Researcher: The target is a DNA polymerase IV (Family X)-like protein from Kosmotoga sp.: MEKNEKKTVSKLALVRQFEILARLLEIIRENPFKIRAYRFAARIIRNFPKDELNELDIKKLSELKGIGTAVVSKSLEFLEQGKISKLEEVKSLFPNSILKLSIETELPSKIISVLWKDYGIIKPESIVEFLEKHKDAFKIPESEKRKIKELLI

The starting antibody Fv, numbered sequentially along each chain, is: VH: EVQLVESGGGLVQPGGSLRLSCAASGFTLSDYVMHWVRQAPGKGLEWVASINLPNGETSYADSVKGRFTISADTSKNTAYLQMNSLRAEDTAVYYCARDGYDEDDEDYYYYIFIQYWGQGTLVTVSS VL: DIQMTQSPSSLSASVGDRVTITCRASQSILDRLAWYQQKPGKAPKLLIYSASTLLSGVPSRFSGSRSGTDFTLTISSLQPEDFATYYCQQYFFKKLTFGQGTKVEIK

Modelled complex:
């Protein structure tokens, strides 16, 4: 049984949770307000003056302009459980290859939305083929294209 | 053009109630954080209340907590301040205000600062 | 609660003078500090946000700076239209706080 005031999480790990959440919500074209709220929260938390956050530090985030109760509750959830249930729920909506692409690359969210939601492309080979076919329109760096091929194939 | 027009000020007795309105035009109220800021005659600016309309969260200055309620009717694009149990020290010009942002900045909440102000409405609490 | 302490409370200066107004936060607020100008009978007007960023349309004679929790508004060459009261305001916390104001009078 752990004491809450002694348990901590990495600030940057917490920030990454909200960055991923905002990105996945953007890919599925969720409400722009929710996307901006989580993205903004990530930027505010990144500026917190400690590298490791305990329960008290996370509760103090509620005092900051731009940080709502949803962000605080999810941060406490991450501290206590090592995951955010909402993020895991959103991840479950993604085909495996699309999820890998979304989390492990810097490909613009709009490109992922187009290839998945508009073109219905979810198979690894088809993703690589689609990105290669439209490389001039998307202007994807060669290093990112190589990373995508390694990730999916 | 962003415009904020306050109304509903006037003379009221101590212990009385008054409801201020802030009619917004040139933007959709429900997308923003709105504020009430007051200024007693010859005194400085004092923040009173805020409402984050996207998520519904409210905040109040300690001096008004429990007596004042900030709210909005998004169908009328209007924010409100319900003031109850009024005291002489509540006498002030009340400004409605909105946060600003840069539309080209993906992190527009990072620059949340009051940018737009109404011209104010006077509330006088006196016997 | 955070306190924003402005100094001086008032000053008199001549047209052309360099005017400096300071604001001290009782705790760290990063750069989340705005400066407002208010003329008699008018609503406040935003001049500077993020401690040093000049709002578009505000004359370049206005500038802001930060050193830790100390913030400074400078008017490099005071003009007759600069007669006003100036307020700093922190927006790092949800409970917003204004300084008490600095009245600038033109001799």
């Amino acid at each position: 049984m752990e004491k809450n005031e002694k348990k901590t999480v990495s600030k940057l790990a917490l920030v990454r949770q909200f960055e991923i959440l905002a990105r996945l919500l953007e890919i599925i074209r969720e409400n722009p307000f929710k996307i901006r709220a989580y993205r903004f929260a990530a930027r505010i938390i990144r500026n917190f003056p400690k590298d490791e956050l305990n329960e008290l530090d996370i509760k103090k985030l509620s005092e900051l302009k731009g940080i709502g109760t949803a962000v605080v509750s999810k941060s406490l959830e991450f501290l206590e459980q090592g995951k955010i249930s909402k993020l895991e729920e959103v991840k479950s909506l993604f085909p495996n290859s699309i999820l890998k692409l979304s989390i492990e690359t810097e490909l613009p969210s709009k490109i992922i939305s187009v290839l998945w939601k508009d073109y219905g492309i979810i198979k690894p080979e088809s993703i690589v083929e689609f990105l290669e076919k439209h490389k001039d329109a998307f202007k994807i760096p060669e290093s990112e294209k190589r990373k995508i091929k390694e990730l999916l194939i | 053009e962003v415009q904020l027009v306050e109304s509903g000020g006037g003379l009221v007795q101590p212990g009385g109630s008054l409801r201020l309105s802030c009619a917004a035009s040139g933007f959709t109220l429900s997308d923003y954080v709105m504020h009430w800021v007051r200024q007693a005659p010859g005194k400085g600016l004092e923040w009173v209340a805020s409402i984050n309309l996207p998520n519904g969260e409210t905040s109040y200055a300690d001096s008004v907590k429990g007596r004042f309620t900030i709210s909005a009717d998004t169908s009328k694009n209007t924010a409100y301040l319900q003031m109850n149990s009024l005291r002489a020290e509540d006498t002030a010009v009340y400004y409605c205000a909105r946060d600003g942002y840069d539309e080209d900045d993906e992190d527009y909440y990072y620059y949340i600062f009051i940018q737009y102000w109404g011209q104010g409405t006077l509330v006088t609490v006196s016997s | 609660d955070i306190q924003m302490t402005q100094s001086p409370s008032s000053l008199s200066a001549s047209v052309g003078d360099r005017v400096t107004i300071t604001c001290r936060a009782s705790q760290s607020i990063l750069d989340r500090l705005a400066w407002y100008q208010q003329k008699p009978g008018k609503a406040p007007k935003l001049l500077i946000y993020s401690a040093s960023t000049l709002l578009s349309g505000v004359p370049s004679r206005f500038s802001g700076s930060r050193s830790g929790t100390d913030f400074t508004l400078t008017i490099s060459s005071l003009q007759p239209e600069d007669f006003a009261t100036y307020y700093c305001q922190q927006y790092f916390f949800k409970k917003l706080t204004f300084g008490q104001g600095t009245k600038v009078e033109i001799k």

Modeller: All structures and effects on binding here are a model's predictions, not measurements.

Researcher: Assume heavy-chain D99→W/Y110→G were introduced. Is binding predicted to drop?

Modeller: Yes, sharply. In CDR-H3, D99 forms a salt bridge with target K65, and Y110 rests against target F40 and R43. The variant has no reliable pose, plausibly because it gives up both a charge partner and an aromatic surface.

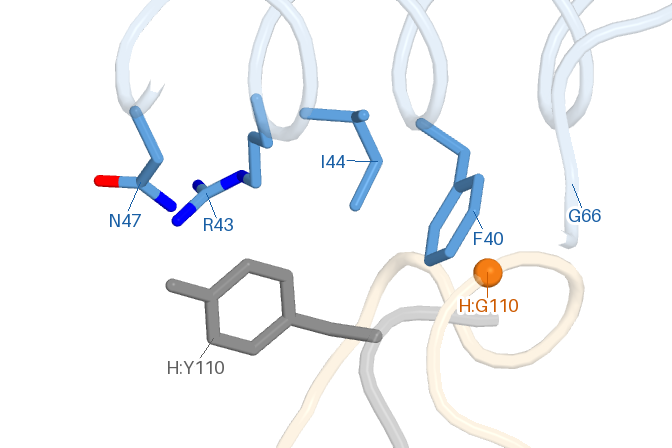
Heavy-chain Y110→G overlaid on the earlier pose near target F40 and R43, with the old side chain gray, the new orange and the target blue. Throughout, dashed lines are the polar contacts of just the one model drawn; the description keeps to bonds found in a majority of the models.

Researcher: Should I expect heavy-chain D99→N/D107→E with light-chain R32→L/L96→V to leave binding intact, or change it?

Modeller: Change it, much for the worse, with no dependable predicted pose. D107, R32 and L96 only graze the target. I suspect D99→N, since an amide cannot keep the salt bridge to target K65, but it isn't tested alone.

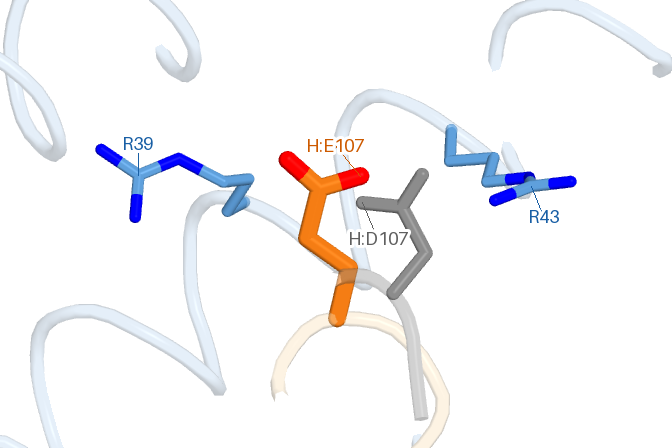
Heavy-chain D107→E beside target R39 and R43.

Researcher: Does heavy-chain P54→W with light-chain K94→H weaken binding?

Modeller: Yes, greatly, in the prediction, and the placement becomes uncertain. P54 in CDR-H2 lies against target F33. K94 in CDR-L3 hydrogen-bonds to the backbone of target S62, E63 and I67. Histidine may lack lysine's reach, or tryptophan may crowd the surface.

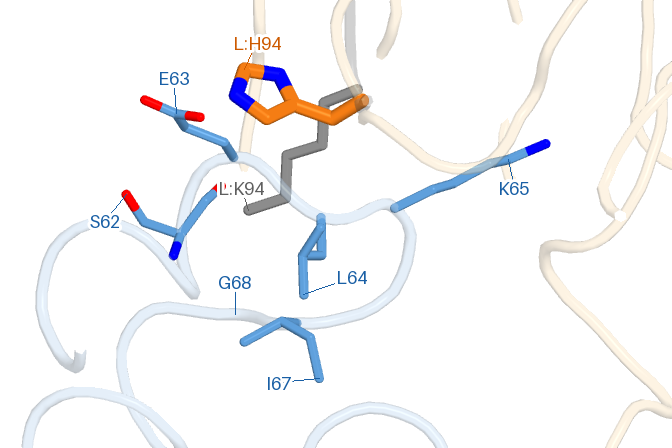
Light-chain K94→H beside target S62, E63 and I67.

Researcher: Estimate whether heavy-chain D99→P/Y108→F/Y110→V with light-chain F92→H improves, impairs or maintains binding.

Modeller: It is predicted to impair it severely. Besides D99 and Y110, this alters Y108, which leans on target R36, and F92, which covers target L64. No trustworthy pose emerges. Losing D99's charge recurs in these large drops, though always alongside other edits.

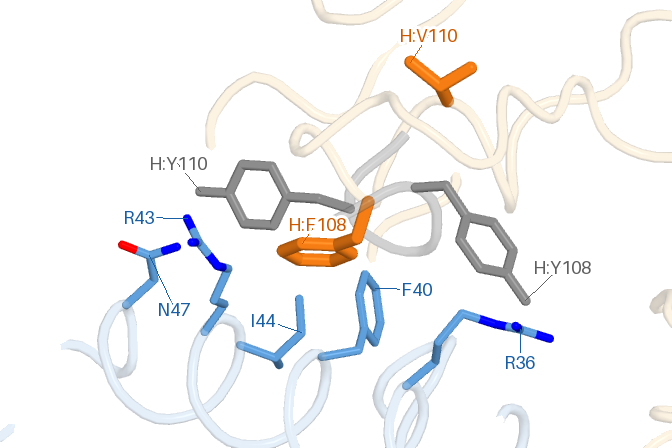
Heavy-chain Y108→F/Y110→V overlaid on the earlier pose near target R36, F40 and R43.

Researcher: Classify heavy-chain D31→E/Y108→G/Y110→F/F113→G as affinity-enhancing, affinity-reducing or neutral.

Modeller: Affinity-enhancing, by prediction, so it becomes the running best. The longer E31 in CDR-H1 reaches target F33, which P54 leaves. F110 keeps target F40 but loses R43, and neither glycine holds a contact. Heavy-chain Y111 now settles against target F40 and K65, so removing bulky rings may let CDR-H3 fit differently.

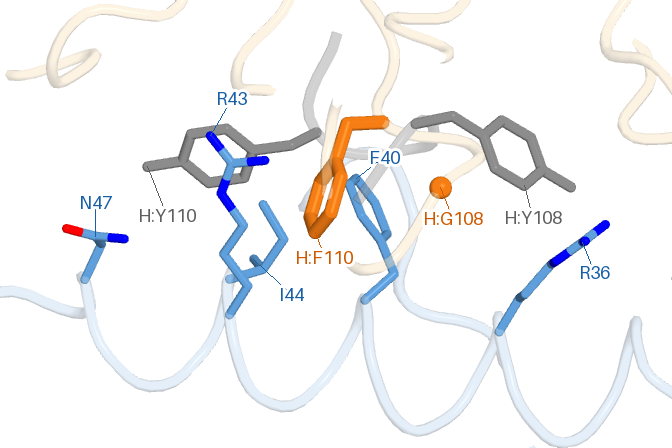
Heavy-chain Y108→G/Y110→F near target R36, F40 and R43.

Researcher: Rate heavy-chain N55→H/D107→Q: helps, hurts or neutral?

Modeller: Neutral in the model, so the running best stands. H55, like the asparagine, only skims the target near G68. Position 107 gains a hydrogen bond to target R39, but through its backbone, which needs no particular side chain.

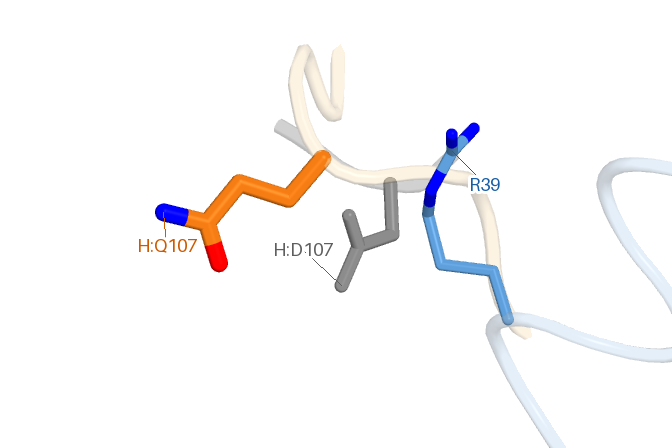
Heavy-chain D107→Q beside target R39.

Researcher: Assume heavy-chain E31→D/F110→Y were introduced. Is binding predicted to drop?

Modeller: No, it's predicted to stay level, and the running best is unchanged. D31 loses target F33, while Y110 lies against target R36 and F40. Since both edits restore starting residues, the earlier gain probably owes more to the pair of glycines.

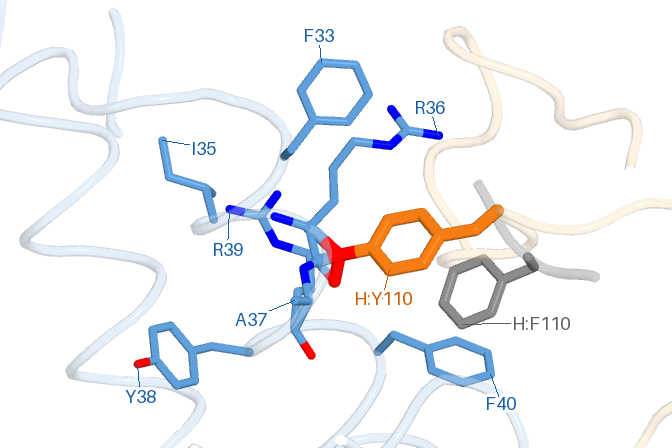
Heavy-chain F110→Y near target R36 and F40.

Researcher: Should I expect heavy-chain V33→T/D105→K to leave binding intact, or change it?

Modeller: Leave it intact, as modelled, and neither edit is kept. Threonine, similar in size to valine and also uncharged, still just brushes target K65. K105 loses only a marginal contact with target R43.

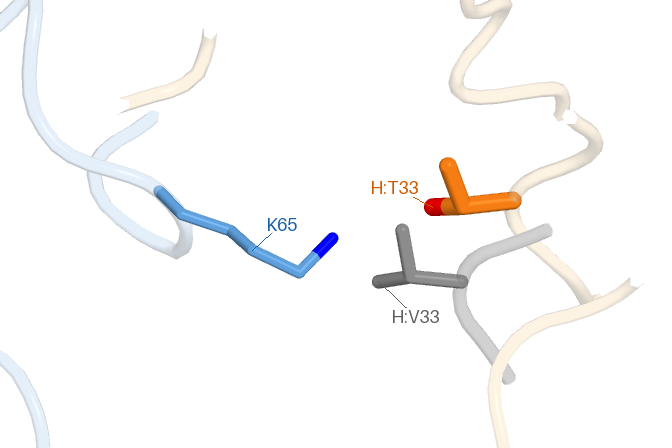
Heavy-chain V33→T beside target K65.

Researcher: Does light-chain Y91→G/F92→N/F93→E/L96→E weaken binding?

Modeller: Yes, it is predicted to. E96 gains a salt bridge to target K65, and G91 remains peripheral. But N92, while keeping its backbone bond to K65, no longer covers target L64. E93 replaces a ring lying on target E63 and L64 with a negative charge beside E63. Lost packing and repulsion probably outweigh the new bridge.

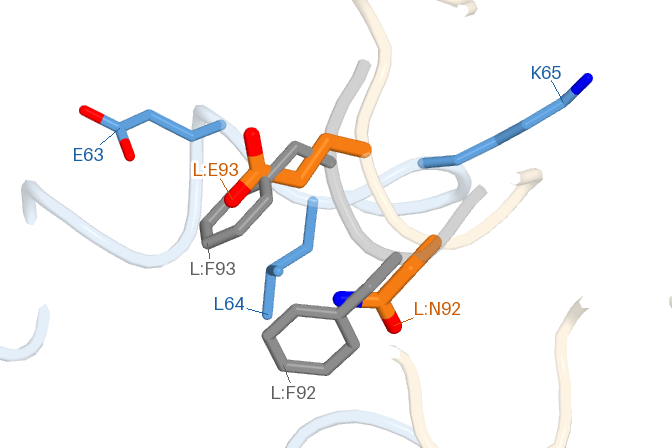
Light-chain F92→N/F93→E beside target E63, L64 and K65.

Researcher: Estimate whether heavy-chain F110→Y with light-chain K94→I improves, impairs or maintains binding.

Modeller: It likely impairs predicted binding. Y110 keeps target F40 and adds R43. I94 retains its backbone bond to target E63 but loses the hydrogen bonds to target S62 and I67. That seems the likelier cause, as isoleucine has no amino group to offer backbone carbonyls.

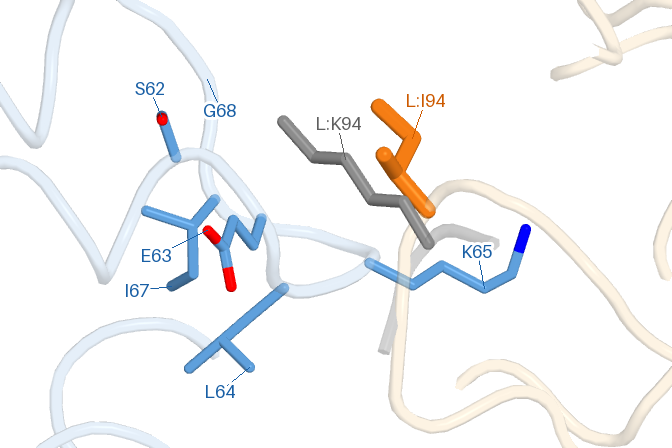
Light-chain K94→I near target S62, E63 and I67.

Researcher: How would you classify heavy-chain E57→S/Y109→W?

Modeller: Neutral for predicted affinity, so it isn't carried forward. The short S57 in CDR-H2 gives up packing on target G68 and hydrogen bonds to T69. W109 lies against target R36, where the tyrosine only grazed F40. The gain may offset the loss.

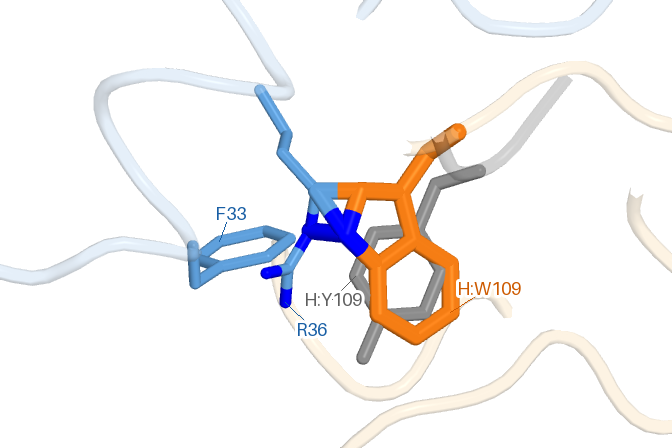
Heavy-chain Y109→W near target F33 and R36.

Researcher: Rate heavy-chain V33→D with light-chain L30→R: helps, hurts or neutral?

Modeller: It helps in the prediction, and both edits join the running best. D33 turns a glancing contact into a salt bridge with target K65, supplying the charge threonine lacked. R30 in CDR-L1 packs against target N47 as leucine did, and adds a hydrogen bond to its backbone. Either or both could explain the gain.

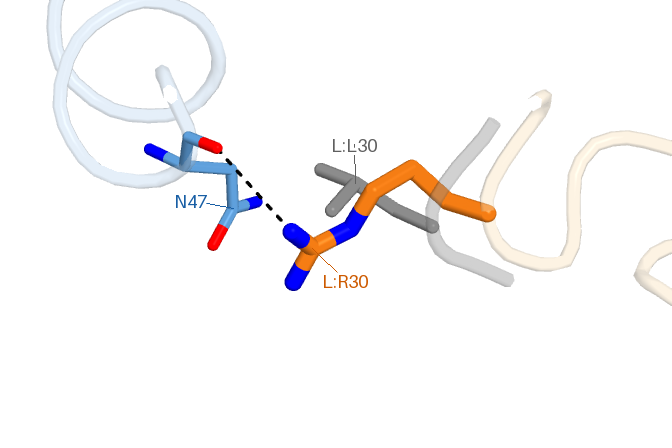
Light-chain L30→R beside target N47.

Researcher: Assume heavy-chain E57→T/D107→N were introduced. Is binding predicted to drop?

Modeller: Yes, steeply. T57 loses the hydrogen bonds to target T69. In this running best, D107 forms a salt bridge with target R43, which asparagine cannot keep. Both positions tolerated edits earlier, so D107 may matter more now that it is paired, or the losses may compound.

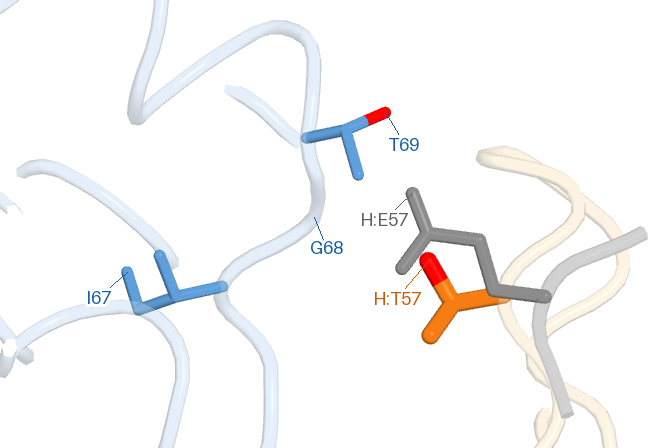
Heavy-chain E57→T near target G68 and T69.

Researcher: Should I expect heavy-chain E31→L/D107→Q with light-chain R30→S/K94→A to leave binding intact, or change it?

Modeller: Change it, with a large predicted loss and no settled pose. The edits remove side chains that meet target F33, R43, N47 and the S62 to I67 stretch, respectively. Alanine cannot replace K94's side-chain hydrogen bonds, but the blame can't be apportioned.

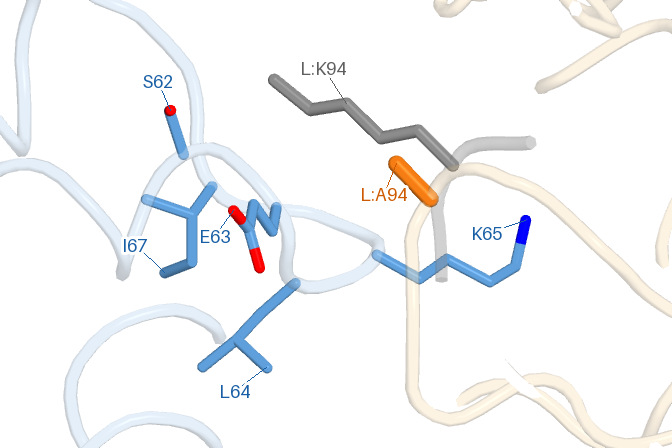
Light-chain K94→A near target S62, E63 and I67.

Researcher: Does heavy-chain D107→S/Y111→R weaken binding?

Modeller: Yes, the predicted drop is large, and the pose is unresolved. Serine removes the charge paired with target R43. Y111 sits against target F40 and K65, so arginine would remove a ring and could bring positive charge near that lysine.

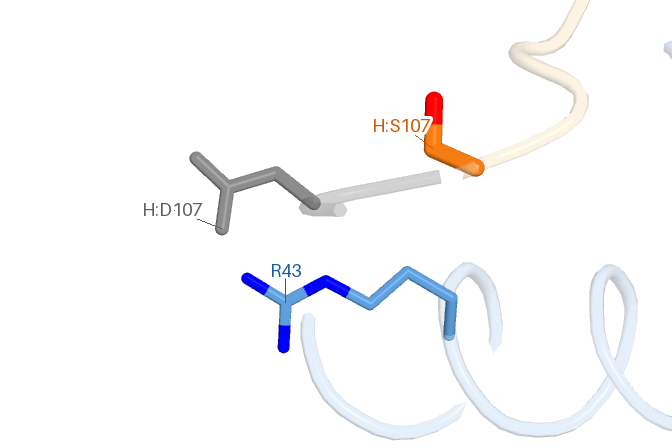
Heavy-chain D107→S overlaid on the earlier pose beside target R43.

Researcher: Estimate whether light-chain R32→Y/F93→Y improves, impairs or maintains binding.

Modeller: It is predicted to improve it, giving a new running best. R32 had no stable contact, whereas Y32 hydrogen-bonds to target N47. Y93 preserves the ring against target E63 and L64. Light-chain F92 also reaches N47, and heavy-chain Y111 gains target I44 and a hydrogen bond to K65's backbone. The neighbouring residues seem to fit more closely, though neither edit is isolated.

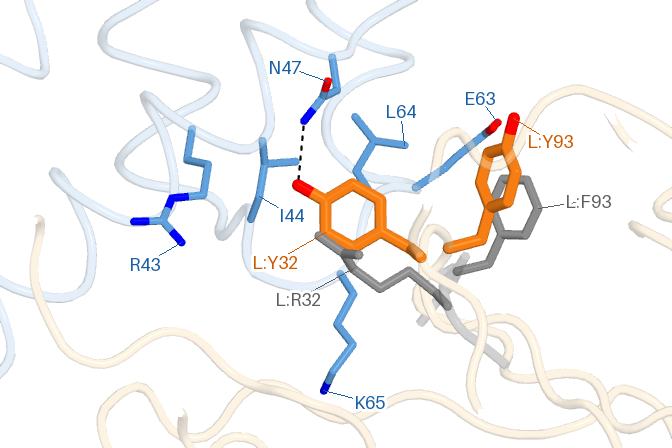
Light-chain R32→Y/F93→Y near target N47, E63 and L64.

Researcher: How would you classify heavy-chain F110→Y with light-chain R30→S?

Modeller: Affinity-reducing, by prediction. Y110 keeps target F40 and R43 but loses I44, and heavy-chain Y111 loses I44 and its bond to K65's backbone. S30 still hydrogen-bonds to target N47, though no longer to its backbone, and avoids arginine's like charge near target K11. Tyrosine at 110 was tolerated earlier, so any penalty from it probably depends on its surroundings.

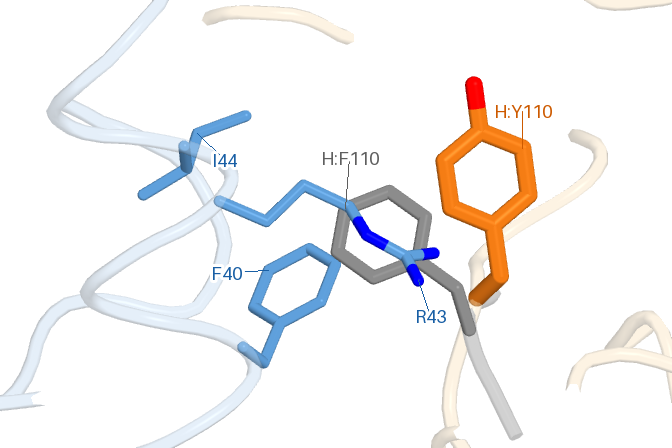
Heavy-chain F110→Y beside target F40, R43 and I44.

Researcher: Which design is best overall?

Modeller: The one carrying heavy-chain D31→E/V33→D/Y108→G/Y110→F/F113→G and light-chain L30→R/R32→Y/F93→Y. It is predicted to bind far better than the start, with a confidently modelled interface: VH: EVQLVESGGGLVQPGGSLRLSCAASGFTLSEYDMHWVRQAPGKGLEWVASINLPNGETSYADSVKGRFTISADTSKNTAYLQMNSLRAEDTAVYYCARDGYDEDDEDGYFYIGIQYWGQGTLVTVSS VL: DIQMTQSPSSLSASVGDRVTITCRASQSIRDYLAWYQQKPGKAPKLLIYSASTLLSGVPSRFSGSRSGTDFTLTISSLQPEDFATYYCQQYFYKKLTFGQGTKVEIK

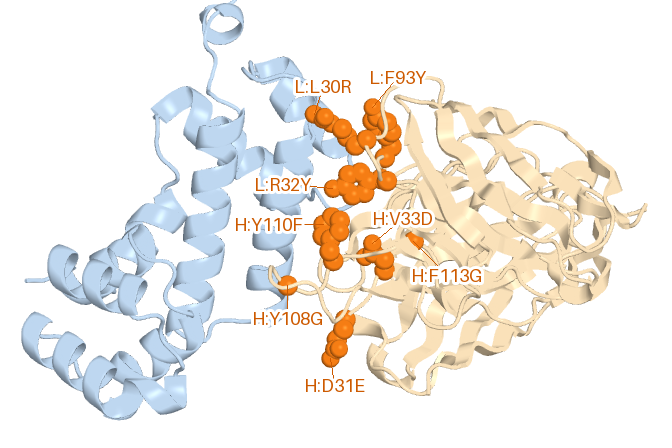
The whole final complex, with the target pale blue, the binder pale orange and side chains that differ from the start as orange spheres.

Researcher: What does this target want from a binder?

Modeller: The predictions favor acids facing its basic residues: heavy-chain D33 and D99 at target K65, and heavy-chain D107 at target R43. They favor aromatic rings at heavy-chain 110 and 111 over target F40 and I44, and at light-chain 92 and 93 over target L64. Light-chain K94 suits the target backbone around S62 to I67, while light-chain R30 and Y32 supply hydrogen bonds to target N47. Heavy-chain 108 and 113 can be small.

They disfavor neutralizing the paired heavy-chain D99 or D107, stripping those rings, replacing light-chain K94, or placing an acid beside target E63. Because the edits came in groups, each single-position preference remains an inference.